The target is a nucleotidyltransferase domain-containing protein from Prevotella.

Target sequence: MEARLYGSEARGDARPDSDIDLLILVDQPTVTGKDEDAIFAPLYQLELQSGVIINPLIIPKSQWGANVSPFYINVENEGVVL

Starting antibody Fv, with heavy (HC) and light (LC) chains each numbered sequentially: VH: QVQLQESGPGLVKPSETLSLTCTVSGGPISYSFLYWGWIRQPPGKGLEWIGSINHRGSANYNPSLKSRVTISVDTSKNQFSLKMNSMTAADTAVYYCAREYVYKYLGEGLRRIYYFNYWGQGTLVTVSS VL: QSALTQPPSVSGAPGQRVAISCTGSSANIGAGYAVHWYQQLPRTAPKLLIYGGSFRASGVPDRFSGSQSGTSASLVITGLQPEDEADYFCQSVDYSTGARVFGTGTKVTVL

All structures and binding changes here are computed predictions, not experimental observations.

## Round 1

If the starting design is given HC Y101R and LC G53F, it is predicted to bind more strongly. In CDR-L2, glycine makes no lasting contact, whereas phenylalanine lies against target S69, P70 and F71. In CDR-H3, arginine keeps tyrosine's contact with target F40 and its hydrogen bond to the P56 backbone, but releases L57. Burying the new ring plausibly helps, though neither mutation is tested alone. The double mutant becomes the reference.

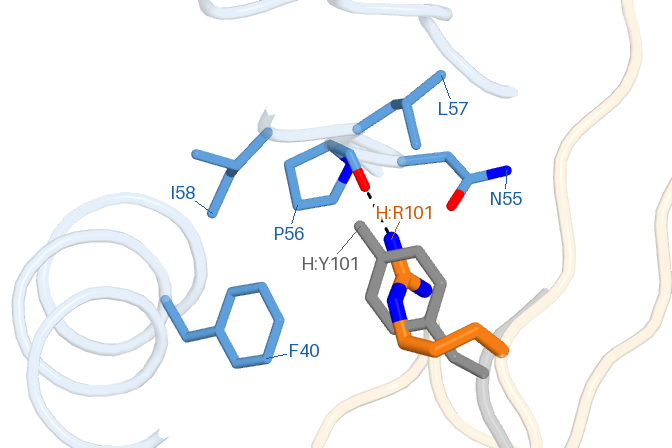
HC Y101R near target F40, N55, P56, L57 and I58, with the old side chain gray, the new one orange and target residues blue. Throughout, dashed lines are the polar contacts of just the one model drawn; a bond that most other predictions lack is treated as absent in the text.

## Round 2

In the model, HC Y105V with HC G107D leaves the binder about as sticky as the reference. Valine still meets target F71 but no longer reaches P70, while aspartate forms a salt bridge with target R11. The new charge pair may offset the lost packing, or both may matter little. The reference stands.

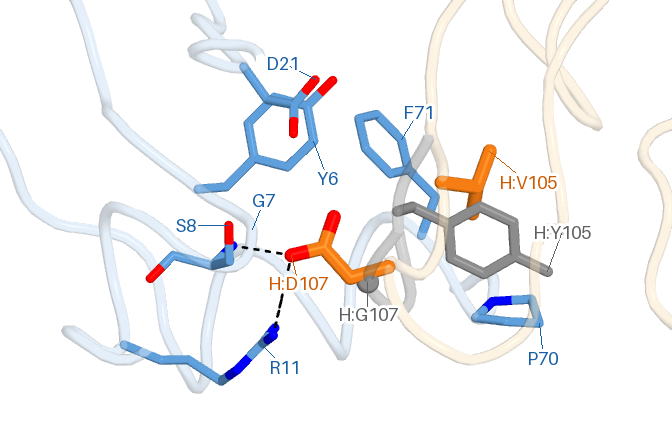
HC Y105V and G107D near target Y6, R11, P70 and F71.

## Round 3

For predicted binding, HC Y115F with LC R56Q is a step backward. In the reference, HC Y115 only grazes target L57, and LC R56 hydrogen-bonds to target Q63 through its own backbone. The variant cannot be placed reliably on the target, and these modest contacts do not explain the loss. Neither mutation is kept.

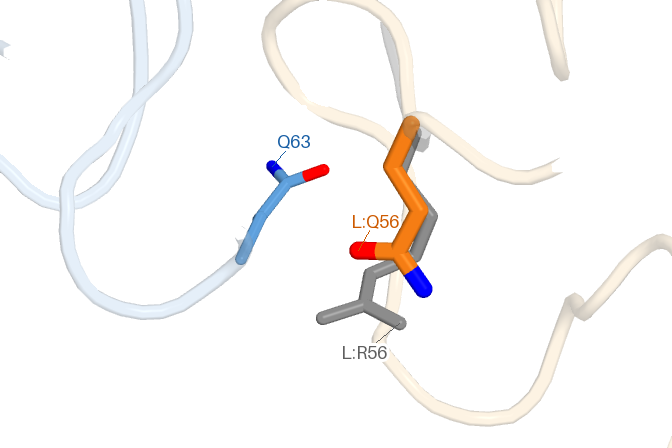
LC R56Q beside target Q63.

## Round 4

Compared with the reference, LC F53G with LC F55L produces much looser predicted binding. The two CDR-L2 rings share target F71, with LC F53 also covering target S69 and P70, and LC F55 covering target I59 and W64. The variant's placement is uncertain, but removing both rings probably leaves this largely hydrophobic patch poorly covered. Both phenylalanines stay.

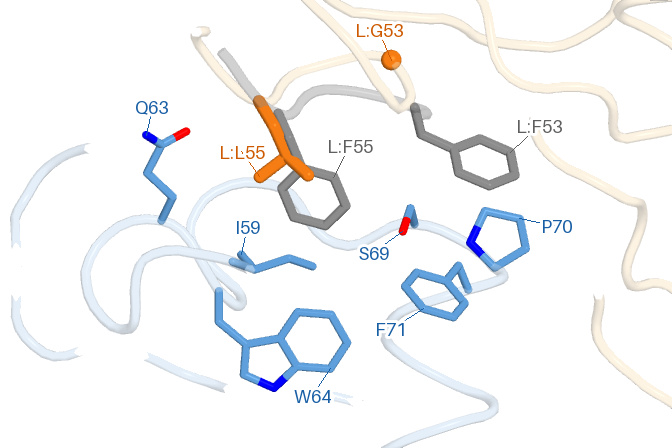
LC F53G and F55L near target I59, Q63, W64, S69, P70 and F71.

## Round 5

The HC S32I, HC Y118G variant is expected to bind far less tightly than the reference. HC S32, in CDR-H1, hydrogen-bonds to target E47 and sits against I53, while HC Y118, in CDR-H3, bonds to the target G33 backbone. Neither replacement has a hydroxyl, and isoleucine may crowd the serine's site. With no trustworthy model of this complex, these explanations are tentative. Both mutations are dropped.

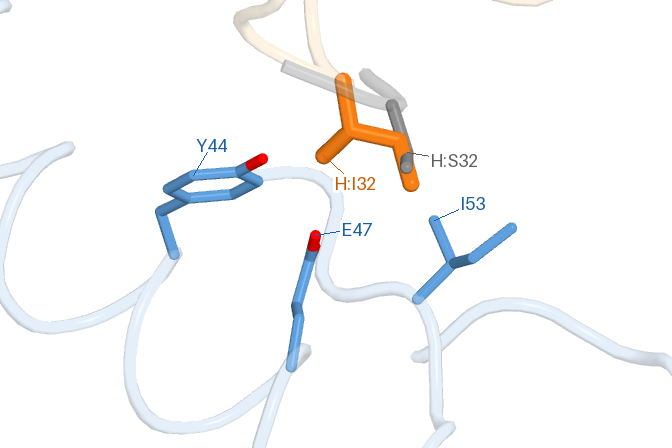
HC S32I near target Y44, E47 and I53.

## Round 6

Think of HC E108H with HC Y118K as a downgrade to predicted binding. HC position 108 has no stable target contact with either side chain, and lysine loses tyrosine's bond to target G33. Contacts with target N55 and P70 also lapse, although others appear. Both variants replacing HC Y118 fare worse, suggesting that tyrosine is useful, but each carries a second mutation. The reference is unchanged.

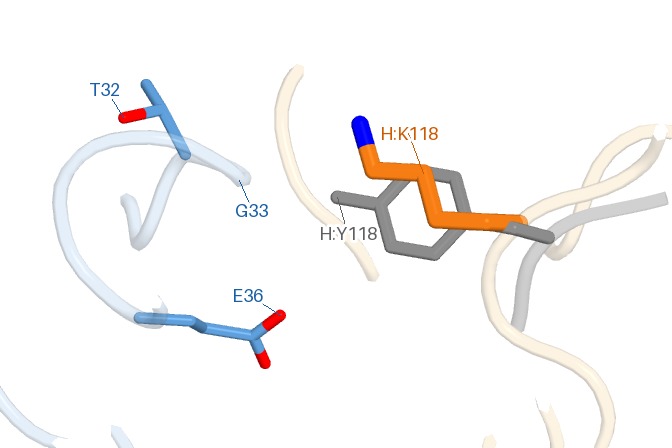
HC Y118K near target T32, G33 and E36.

## Round 7

If the reference receives HC Y31F and LC F53G, it is predicted to bind less strongly. Either ring at HC position 31 rests on target F40 and Y44. Glycine, however, gives up target S69, P70 and F71, and nearby LC F55 loses target F71 too. The missing LC ring is therefore the likelier cause. The pair is discarded.

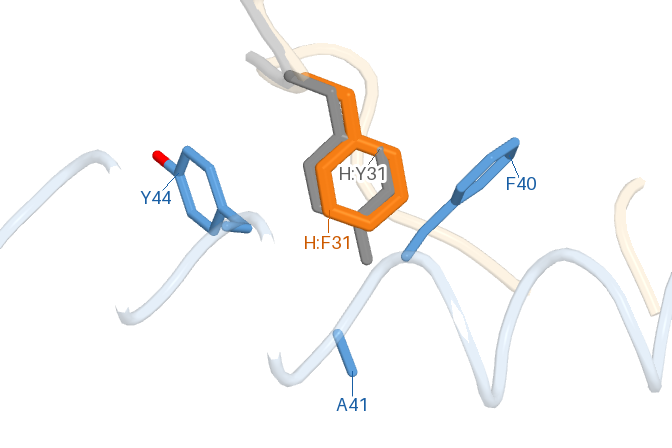
HC Y31F near target F40, A41 and Y44.

## Round 8

In the model, HC Y31F with HC Y103I renders the binder much stickier toward the target. HC F31 again keeps target F40 and Y44. In CDR-H3, isoleucine retains tyrosine's contacts with target L57 and F71 and adds Y6, so a compact, branched side chain may fit this hydrophobic spot better. HC P28 and S30 also engage target Y44, and HC R101 gains a hydrogen bond to target N55. The credit cannot be divided with certainty, and both mutations enter the reference.

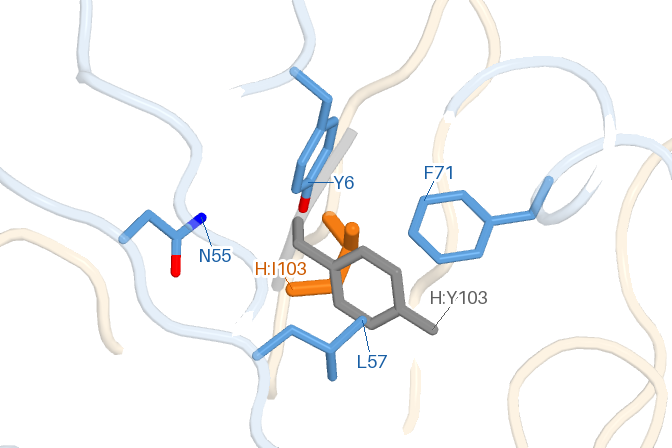
HC Y103I among target Y6, N55, L57 and F71.

## Round 9

In terms of computed binding, HC R99T with LC R56L is a large step backward. Threonine removes the salt bridge from CDR-H3 to target E36, and HC R101 and V102 lose their hydrogen bonds to target N55. Leucine preserves both the backbone bond and the packing with target Q63. This points toward the loss of HC R99, for which new polar contacts elsewhere apparently cannot compensate. Both arginines stay.

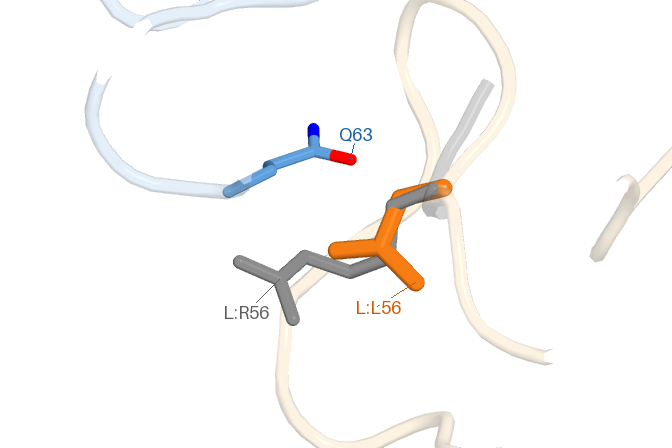
LC R56L beside target Q63.

## Round 10

Against the reference, HC N117T with LC R56Q produces roughly equivalent predicted binding. Threonine loses only a glancing contact with target E36. Glutamine stops packing against target Q63 but keeps the backbone bond, which needs no particular side chain. Tolerance of LC R56Q here casts suspicion on HC Y115F in round 3, although the backgrounds differ. Neither mutation is carried forward.

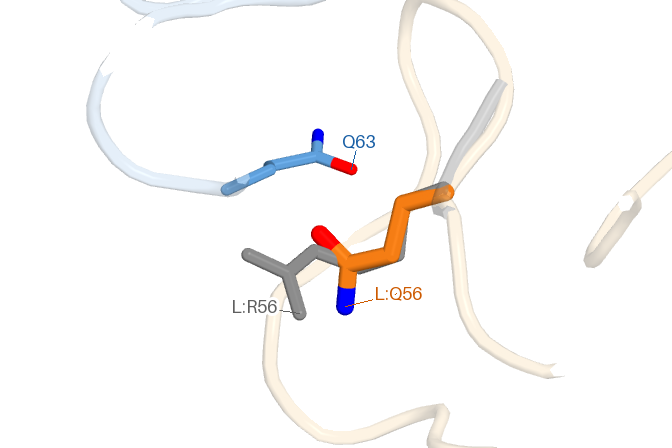
LC R56Q next to target Q63.

## Round 11

The HC F33M, LC S54L variant is expected to bind much less tightly than the reference. In CDR-H1, phenylalanine spans target F40, N55 and P56, whereas methionine holds only N55, and the CDR-H3 hydrogen bonds to that residue disappear. LC S54 fits against target N67, while leucine merely brushes Q63, N67 and S69. A flexible chain may substitute poorly for the flat ring, and leucine may be too bulky. The reference stands.

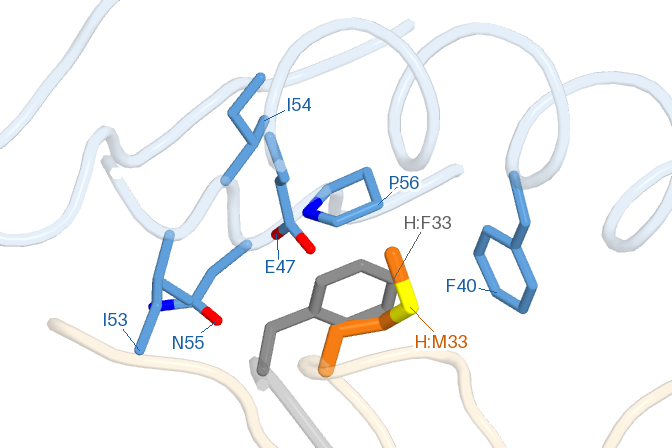
HC F33M near target F40, E47, I53, I54, N55 and P56.

## Round 12

Think of HC S30N with HC K104R as a downgrade to modelled binding. Asparagine stays against target Y44 but bonds through its backbone, where serine uses its side chain. Lysine only skims target Y6 and D21, whereas arginine forms salt bridges with D19 and D21. Meanwhile, HC P28 leaves target Y44 and the hydrogen bonds to target N55 vanish. These losses may outweigh the salt bridges, whose charges must shed water to pair. Neither mutation is kept.

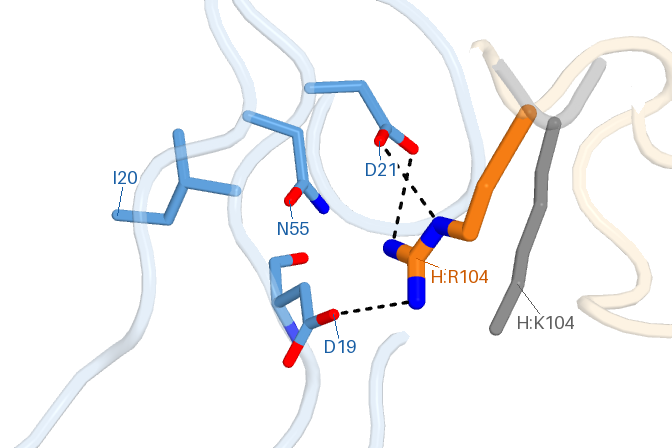
HC K104R near target D19, I20, D21 and N55.

## Round 13

If the reference takes HC G107A and HC I113F, it is predicted to bind more strongly. Both sit in CDR-H3. Phenylalanine meets target F71, as isoleucine does, but offers ring-to-ring packing. Alanine exchanges a faint contact with target N74 for one with P70 and may stiffen the loop. HC K104 gains a salt bridge to target D21 and HC L106 a backbone bond to target N74, while HC I103 loses target Y6. Either mutation could be responsible, and both join the reference.

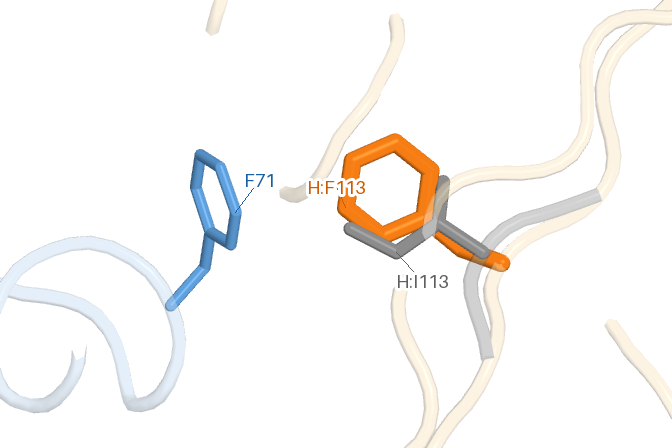
HC I113F beside target F71.

## Round 14

As modelled, HC F31Y with HC L106G makes the binder neither appreciably more nor less sticky. Tyrosine covers target F40 and Y44 just as phenylalanine does, suggesting that the ring matters more than the hydroxyl. Glycine trades leucine's packing against target R11 and backbone bond to N74 for a backbone bond to R11, perhaps an even exchange. The reference is unchanged.

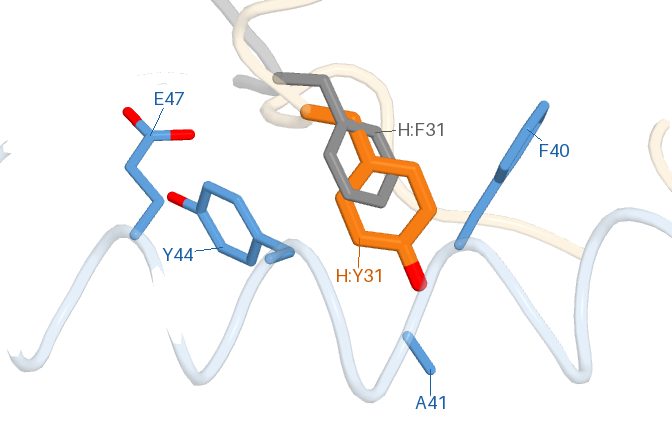
HC F31Y near target F40, A41, Y44 and E47.

## Round 15

For predicted binding, HC P28V with HC F113L is neither a clear gain nor a clear loss. Valine loses proline's contact with target Y44, leucine loses phenylalanine's with target F71, and the HC K104 salt bridge lapses. The contacts do not explain why this costs so little, which cautions against crediting round 13 to HC F113 alone. Neither mutation is adopted.

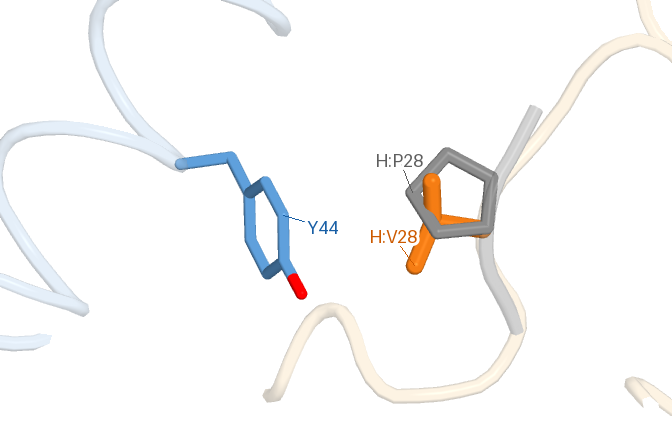
HC P28V beside target Y44.

## Final design

The best design is the reference from round 13, predicted to bind far better than the start, with a confidently modelled interface. It carries HC Y31F, Y101R, Y103I, G107A and I113F, plus LC G53F.

Final sequence: VH: QVQLQESGPGLVKPSETLSLTCTVSGGPISFSFLYWGWIRQPPGKGLEWIGSINHRGSANYNPSLKSRVTISVDTSKNQFSLKMNSMTAADTAVYYCARERVIKYLAEGLRRFYYFNYWGQGTLVTVSS VL: QSALTQPPSVSGAPGQRVAISCTGSSANIGAGYAVHWYQQLPRTAPKLLIYGFSFRASGVPDRFSGSQSGTSASLVITGLQPEDEADYFCQSVDYSTGARVFGTGTKVTVL

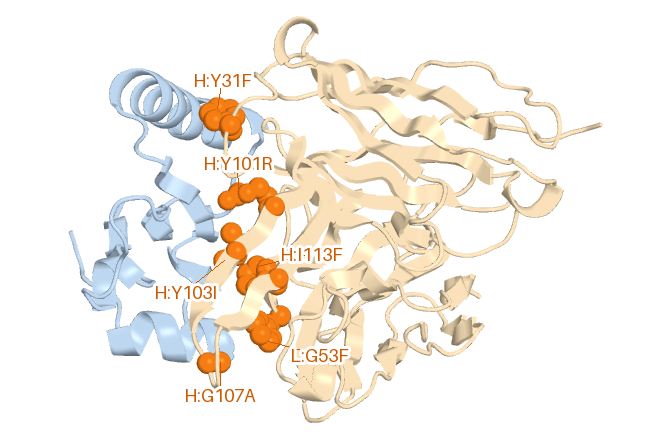
The final complex, with the target pale blue, the binder pale orange and side chains that differ from the start as orange spheres.

## What the target wants

The predictions favor aromatic cover on two hydrophobic patches: LC F53 and F55 over target I59, W64, P70 and F71, and HC F33 with either phenylalanine or tyrosine at HC position 31 over target F40, Y44 and P56. They also favor designs with a branched hydrophobic residue, HC I103, against target L57 and F71.

The preferred polar partners are positively charged HC R99 for target E36, small, hydroxyl-bearing HC S32 for target E47, and HC R101 for target N55 and the P56 backbone. HC positions 28, 105, 106, 107, 113 and 117 appear more forgiving.

Because the mutations come in pairs, these assignments are inferences. On that footing, the predictions argue against stripping the CDR-L2 or HC F33 rings, removing the HC R99 charge, replacing HC Y115 or Y118, or putting bulky hydrophobic residues at HC S32 or LC S54. They also disfavor adding salt bridges at the expense of existing packing and hydrogen bonds around target Y44 and N55.